A minibinder against ribosomal protein uL13

The starting design is a 68-residue, three-helix minibinder that rests mainly through its first two helices on large ribosomal subunit protein uL13 from Alkaliphilus metalliredigens. All structures and binding effects here are computed, and none has been tested by experiment.

Target: MKSYMAKTNEVERKWFIVDAEGKTLGRLSSEIAKILTGKNKPEYTPHVDTGDFVIVVNAEKVVLTGKKLDQESYTYHTGHPGGLKQISFRRMLAEKPELLTYHAVKGMIPKTRLGRQMLKKLKVYAGENHDHEAQQPQALEL

Starting design: MSEKQKERFSYVVFFFIDDPPQTFEEALEDLKNFFEFYKELTGEKVSDEEIEELAKKFYKFLKEEGYI

Structure prediction before any mutation:
Amino acid sequence: MKSYMAKTNEVERKWFIVDAEGKTLGRLSSEIAKILTGKNKPEYTPHVDTGDFVIVVNAEKVVLTGKKLDQESYTYHTGHPGGLKQISFRRMLAEKPELLTYHAVKGMIPKTRLGRQMLKKLKVYAGENHDHEAQQPQALEL
Amino acid sequence: MSEKQKERFSYVVFFFIDDPPQTFEEALEDLKNFFEFYKELTGEKVSDEEIEELAKKFYKFLKEEGYI
Repeated sequence: MKSYMAKTNEVERKWFIVDAEGKTLGRLSSEIAKILTGKNKPEYTPHVDTGDFVIVVNAEKVVLTGKKLDQESYTYHTGHPGGLKQISFRRMLAEKPELLTYHAVKGMIPKTRLGRQMLKKLKVYAGENHDHEAQQPQALEL
Repeated sequence: MSEKQKERFSYVVFFFIDDPPQTFEEALEDLKNFFEFYKELTGEKVSDEEIEELAKKFYKFLKEEGYI
């Protein structure tokens, strides 16, 4: 049996591209969150995902402010000998800069099922190359 | 854990420690969503079996260390 997927009231979504080089993580993530949630749109409602897609390039080149970098770390123990670990924003920038941007944006998105859907519209790339040229993304100046 | 699994565990800790799951079911759901994002970001596919294993270890870690 085939199910028909209704197309009624589907929001048309735009694609934006943002160059993270030289931007502070806080400013970058707050602007991204506005676009993902659709709060910048007049048709915004809290129960419908009206947001757009965002492509971030050069995430490895985002700027972390020094005091937050040095003061924000996590120390945990793995339960094994020699297992004390420290995880910092500086380490995450070096190892998985894409995840750092996702983490910052996640902190500004509602912690709901809808918020998790919004976050899926975020596409982050460490370097300048991305896989979304077919979507003809619009450059976003921050 | 293998070196790869230790690395993935550290990313899970980083991502969730500020607002941790309170139950195992929440931990499993959180990690499934996380590794969907992880696959899109990195191209690395993590098996459902490894995700469940990491969720068990993360939930145990949260309880034993007093985060929940």

On binder helix 1, Phe14 sits among the target's Tyr74, Ile87, Phe89, Met92, Leu100 and His103. The binder's Tyr11 lies against target Met92, Lys96 and Leu99 and hydrogen-bonds to Glu95. Helix 2 forms salt bridges to target Arg116 and Lys123, while helix 3 reaches target Tyr76. Each step makes one or two swaps in the template, meaning the best design so far.

Step 1. The binder bearing L41V is predicted to hold the target about as well as the template. Leu41, on helix 2, touches target Glu98 and Tyr102, whereas the shorter valine reaches only Glu98. The lost contact seems to matter little, and the template stays as it is.

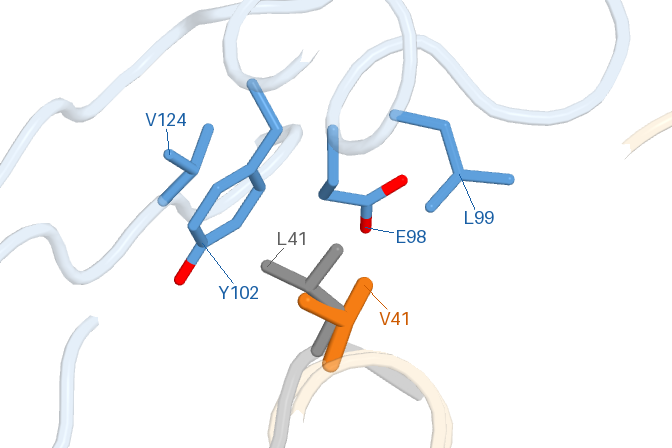
L41V with the old side chain in gray, the new one in orange, and target Glu98, Leu99, Tyr102 and Val124 in blue. Here and below, any dashes link polar atoms that lie close in one sampled model; a bond that most other predictions lack is treated as absent in the text.

Step 2. Introducing Y11Q+F61Y lowers predicted affinity. The swaps remove the helix 1 ring that lies against target Met92, Lys96 and Leu99, and add a hydroxyl to the helix 3 ring beside target Tyr76. The variant cannot be placed reliably, so its contacts are unknown and the blame cannot be divided. Neither swap is kept.

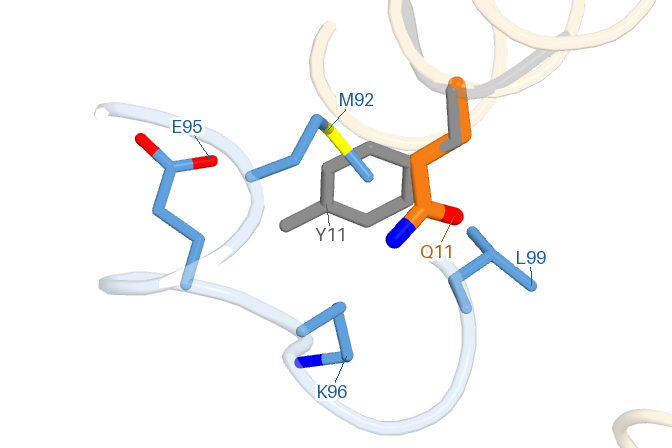
Y11Q laid onto the earlier design's pose, with target Met92, Glu95, Lys96 and Leu99.

Step 3. With D18H, modelled affinity stays about the same. Asp18, in the loop after helix 1, leans on target Tyr74 and hydrogen-bonds to it, while histidine only grazes target Ser73. That hydrogen bond appears dispensable, but with nothing gained the template retains aspartate.

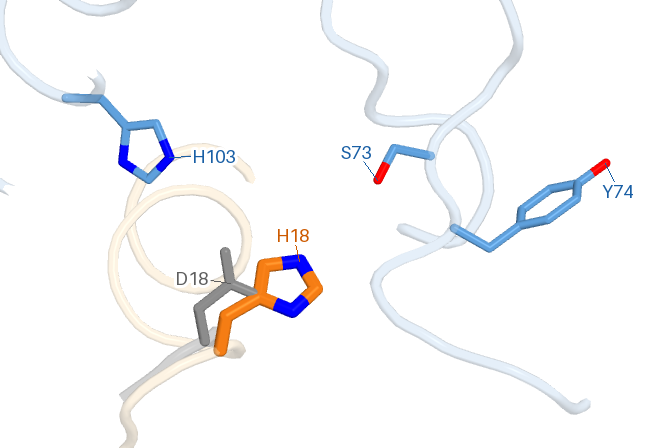
D18H near target Ser73, Tyr74 and His103.

Step 4. The F14V variant is predicted to lose affinity. The binder's Phe14 fills a largely hydrophobic pocket that includes target Ile87, Phe89, Met92 and Leu100. Valine is probably too small to do the same, although the model settles on no dependable placement to confirm it. Phenylalanine stays.

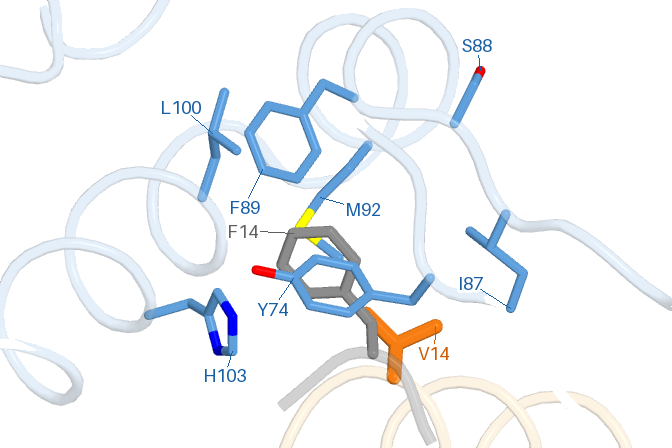
F14V among target Tyr74, Ile87, Phe89, Met92, Leu100 and His103.

Step 5. Y11L seems to hurt predicted binding. Leucine is hydrophobic, but it has neither tyrosine's flat ring nor a hydroxyl to offer target Glu95. Either could explain the loss, though the variant's position on the target is uncertain. The swap is dropped.

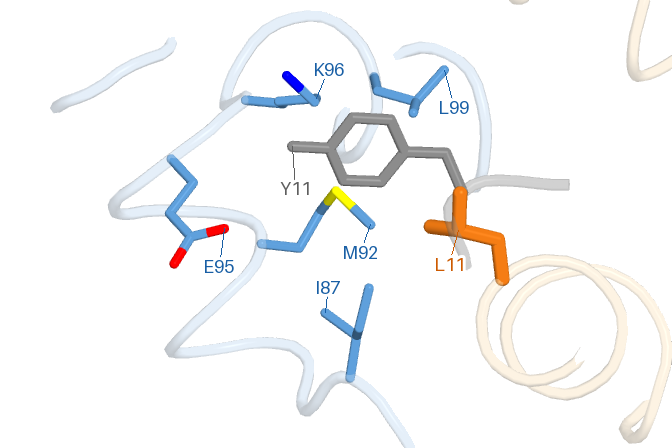
Y11L with target Ile87, Met92, Glu95, Lys96 and Leu99.

Step 6. The binder bearing N33D is expected to stick better than the template. Asn33, on helix 2, only brushes target Arg116. Aspartate is nearly the same size but negatively charged, and it forms a salt bridge with that arginine, as the binder's Asp30 now does too. The better charge match likely explains the gain, and this variant becomes the template.

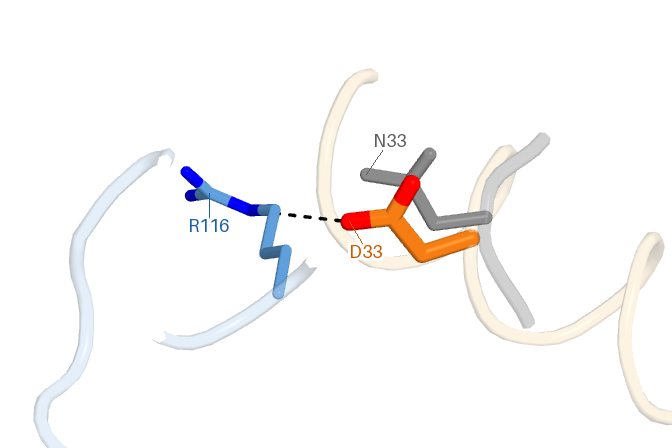
N33D beside target Arg116.

Step 7. Introducing P20R leaves computed affinity essentially unchanged. Proline and arginine alike make only glancing contact with target Lys111 from this loop position. A salt bridge appears between binder Asp19 and target Lys106 without evident benefit, so proline remains.

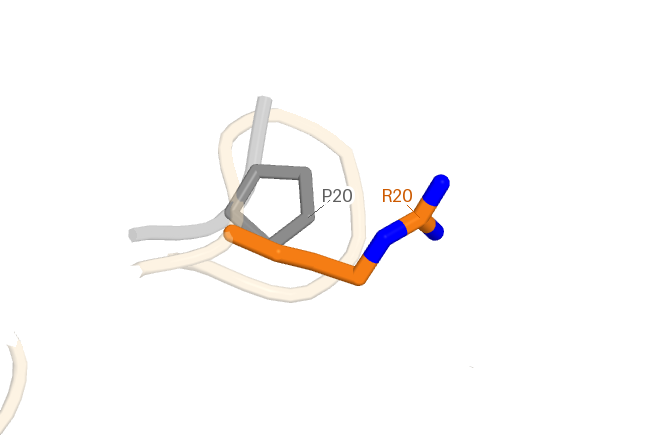
P20R, with no target residue close enough to be drawn.

Step 8. With L41V+F61H, affinity is predicted to rise, and both swaps enter the template. Binder position 41 touches target Glu98 before and after. On helix 3, Phe61 had only skimmed target Thr75 in this template, whereas histidine rests against Tyr76. Binder Glu7 and Thr42 also regain target Lys96, while binder Phe15 loses Leu99. L41V alone was neutral in step 1, which points toward histidine, but F61H is not tried by itself.

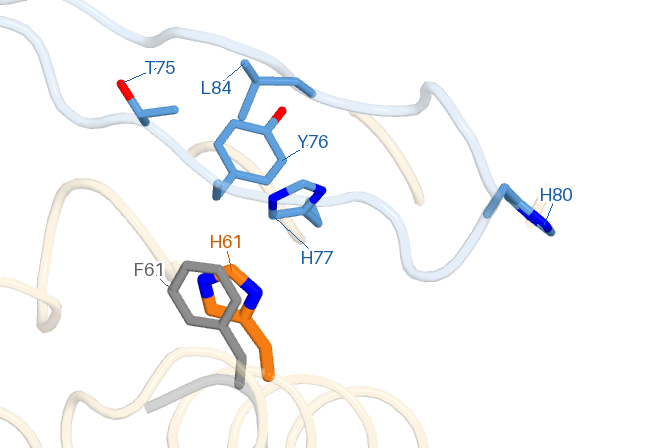
F61H with target Thr75, Tyr76, His77, His80 and Leu84.

Step 9. The Y11L+V41I variant loses a great deal of predicted affinity and is set aside. Binder Leu11 still touches target Ile87 and Lys96 but gives up Met92, Leu99 and the hydrogen bond to Glu95. Binder Ile41 adds a contact with target Leu99. The whole binder shifts, its Phe9 and Ser10 leaving target Tyr76 and its Ser10 releasing Arg91. Step 5 makes Y11L the likelier cause, though V41I may add to the damage.

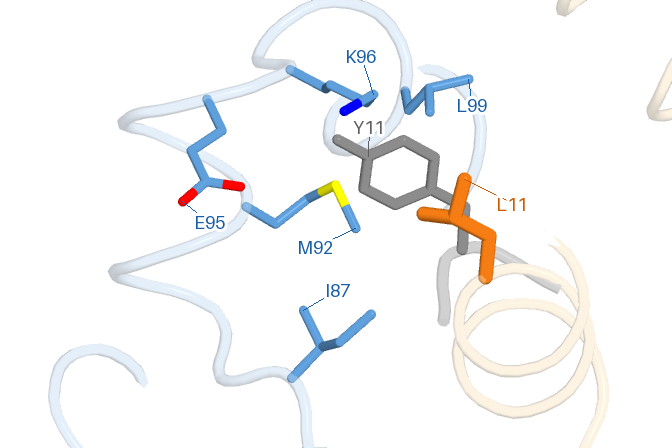
Y11L alongside target Ile87, Met92, Glu95, Lys96 and Leu99.

Step 10. D19W+E36Q appears to weaken modelled binding. In the binder loop, tryptophan lies against target Gly107 and Lys111 but loses aspartate's salt bridge and backbone hydrogen bond to Lys111. On helix 2, glutamine gives up the salt bridge from Glu36 to target Lys120. Removing two acids that face lysines is a plausible cause, though their shares are unknown. Neither swap goes forward.

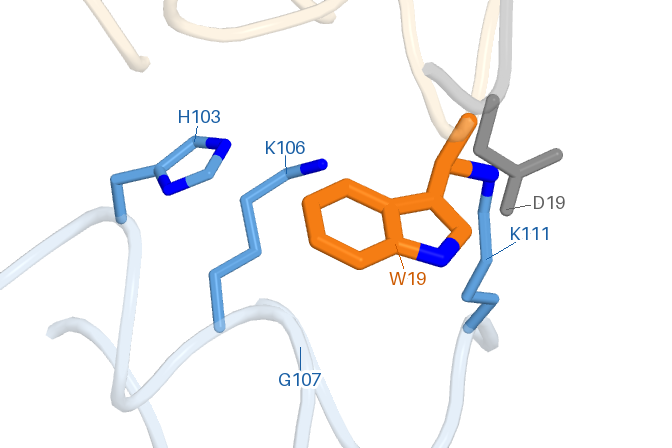
D19W near target His103, Lys106, Gly107 and Lys111.

Step 11. The binder bearing E7D+Y11N is predicted to stick far worse than the template. On helix 1, Asp7 keeps the salt bridge to target Lys96 but brings its negative charge close to Glu95. Binder Asn11 retains target Lys96 and Leu99 while losing Ile87, Met92 and the hydrogen bond to Glu95. Repulsion and poorer packing may both contribute, and the pair is discarded.

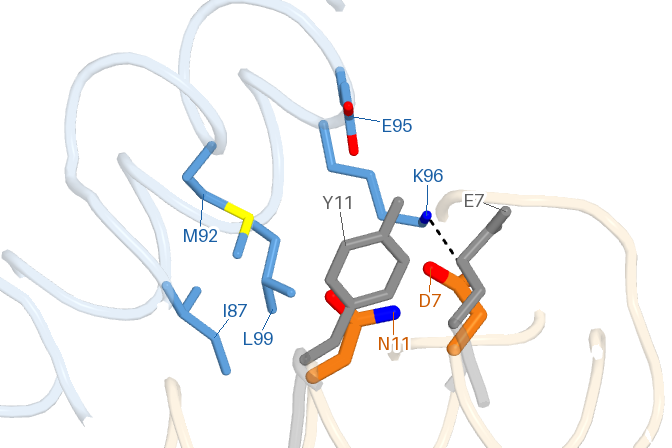
E7D+Y11N with target Ile87, Met92, Glu95, Lys96 and Leu99.

Step 12. Introducing E29R decreases computed affinity. Glu29, on helix 2, lies against target Arg116, and arginine puts a second positive charge there. The salt bridges from binder Asp30 to Arg116 and from binder Glu7 to target Lys96 also disappear. Charge repulsion is the natural reading, and glutamate stays.

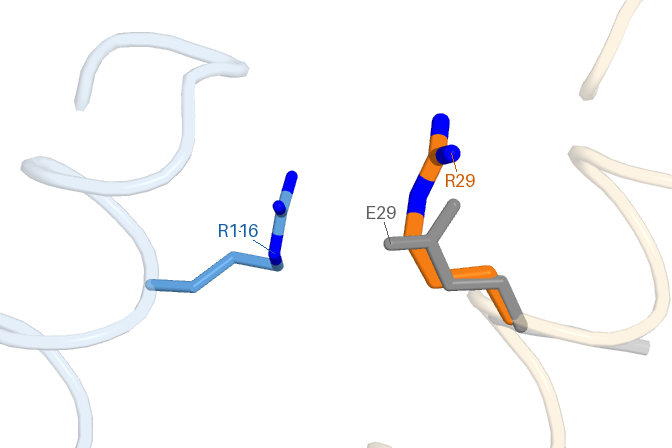
E29R beside target Arg116.

Step 13. With D33N, affinity is expected to fall sharply. This reverses step 6, reducing the salt bridge with target Arg116 to a faint touch. Farther away, binder Val13 loses target Tyr76, and binder Phe14 and Asp18 no longer rest on Tyr74. Taken together, the two steps argue that the charge at position 33 matters, so the template keeps aspartate.

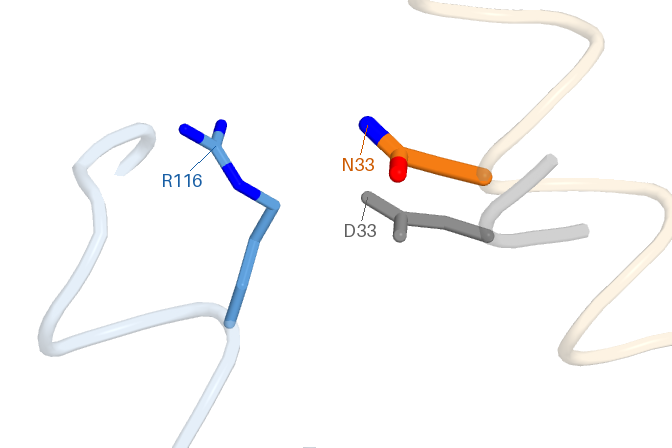
D33N beside target Arg116.

Step 14. The V41M variant roughly keeps its predicted affinity. The longer methionine reaches target Leu99 as well as Glu98, while binder Glu7 loses its salt bridge to Lys96. This helix 2 position seems to accept hydrophobic side chains of several sizes. Valine remains.

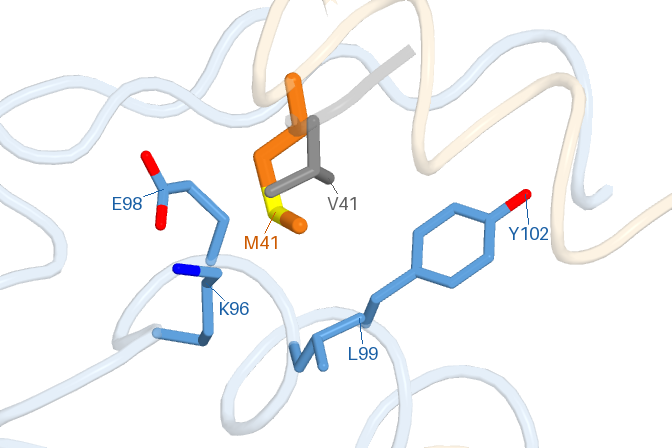
V41M with target Lys96, Glu98, Leu99 and Tyr102.

Step 15. S10E+T23S looks neutral for predicted binding. On helix 1, glutamate turns serine's hydrogen bond with target Arg91 into a salt bridge and adds a hydrogen bond to Tyr76. Binder loop position 23 has no lasting contact either way. Binder Glu26 gains a salt bridge to target Lys111 as Glu7 loses its own to Lys96. The added polar contacts bring no evident net benefit, and the template is unchanged.

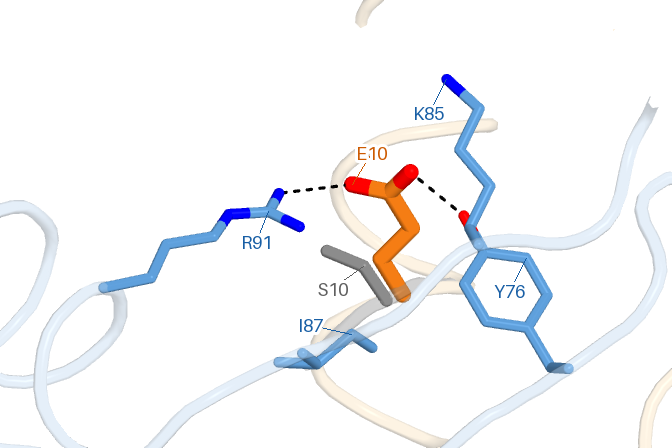
S10E near target Tyr76, Lys85, Ile87 and Arg91.

Step 16. The binder bearing D19Q is modelled to stick about as well as the template. Glutamine preserves the loop's backbone hydrogen bond to target Lys111 but loses the salt bridge and packing there. The charge at position 19 thus seems optional, suggesting that the loss in step 10 owed more to the bulky tryptophan, to E36Q or to the combination. Aspartate is retained.

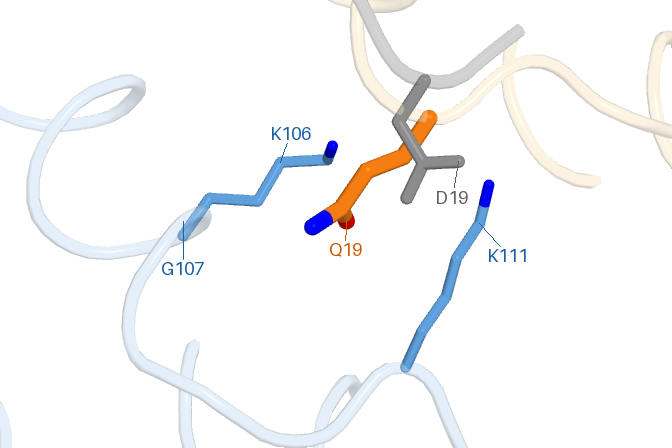
D19Q with target Lys106, Gly107 and Lys111.

Step 17. Introducing F14H+F34M greatly decreases predicted affinity. A smaller, polar ring replaces the phenylalanine that fills the target's hydrophobic pocket, and a flexible chain replaces the helix 2 ring against target Leu99. No trustworthy bound arrangement emerges. Trouble at position 14 would agree with step 4, but the two effects cannot be separated. Both swaps are dropped.

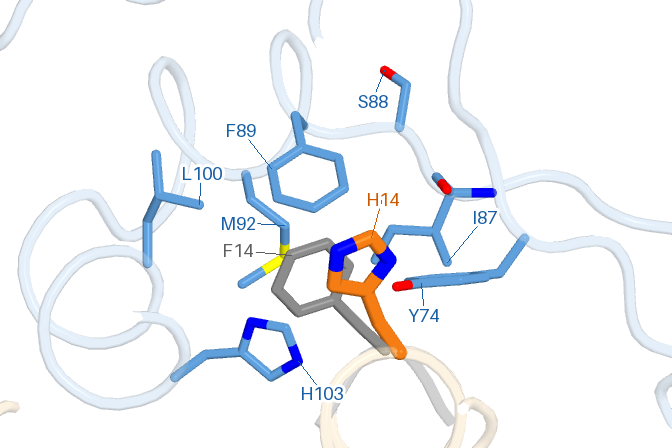
F14H laid onto the earlier design's pose, with target Tyr74, Ile87, Phe89, Met92, Leu100 and His103.

Step 18. With F37I, affinity is predicted to rise greatly, and the variant becomes the template. Both side chains sit against target Tyr102 from helix 2, and the only other changes are losses: binder Glu7 releases target Lys96, and binder Ser10 releases Arg91. The contacts do not explain the gain. The smaller isoleucine may fit more comfortably, but that is conjecture.

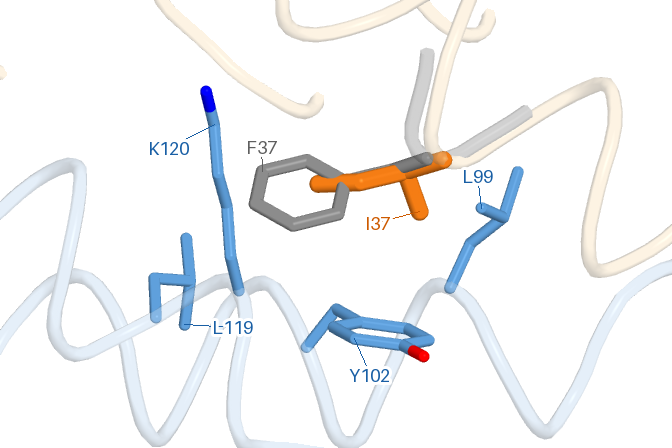
F37I with target Leu99, Tyr102, Leu119 and Lys120.

Step 19. The K6Q variant keeps about the same computed affinity. Neither lysine nor glutamine engages the target consistently from this spot on helix 1. A new hydrogen bond between binder Asp18 and target His103 makes no apparent difference, and the swap is not carried forward.

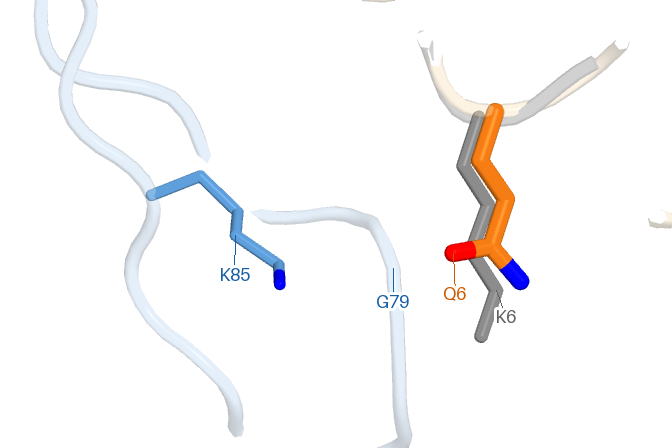
K6Q with target Gly79 and Lys85.

The best design overall is the template from step 18, which carries N33D+F37I+L41V+F61H. It is predicted to bind far better than the start, and its interface is modelled with confidence.

Final design: MSEKQKERFSYVVFFFIDDPPQTFEEALEDLKDFFEIYKEVTGEKVSDEEIEELAKKFYKHLKEEGYI

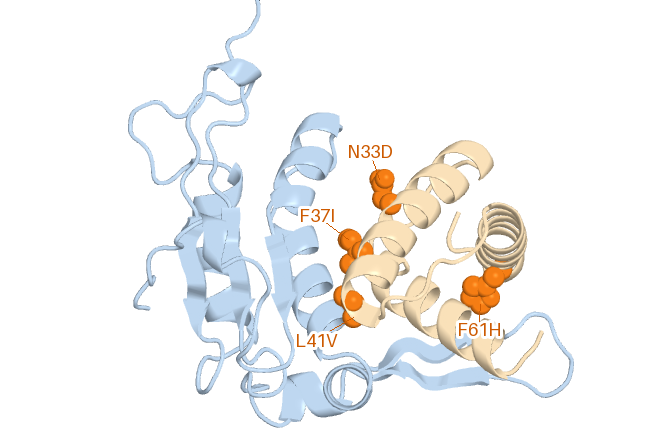
The final complex, with the target in pale blue, the binder in pale orange and the side chains that differ from the start as orange spheres.

The predictions favor a binder with two aromatic anchors on helix 1: Phe14 in the target pocket around Ile87, Phe89, Met92 and Leu100, and Tyr11 across target Met92, Lys96 and Leu99, hydrogen-bonded to Glu95. Every variant that replaces either one fares worse. They also favor an acidic patch on helix 2, where Glu29, Asp30 and Asp33 all pair with target Arg116, with the clearest evidence for Asp33.

Against target Tyr102, isoleucine is strongly preferred to phenylalanine at binder position 37. Histidine at 61 appears to suit target Tyr76, at least together with Val41. Position 41 accepts leucine, valine or methionine, and binder positions 6, 10, 18, 19, 20 and 23 each tolerate a polar or charged replacement. What the predictions discourage is a smaller side chain at either aromatic anchor, a neutral amide at 33, or a positive charge facing Arg116.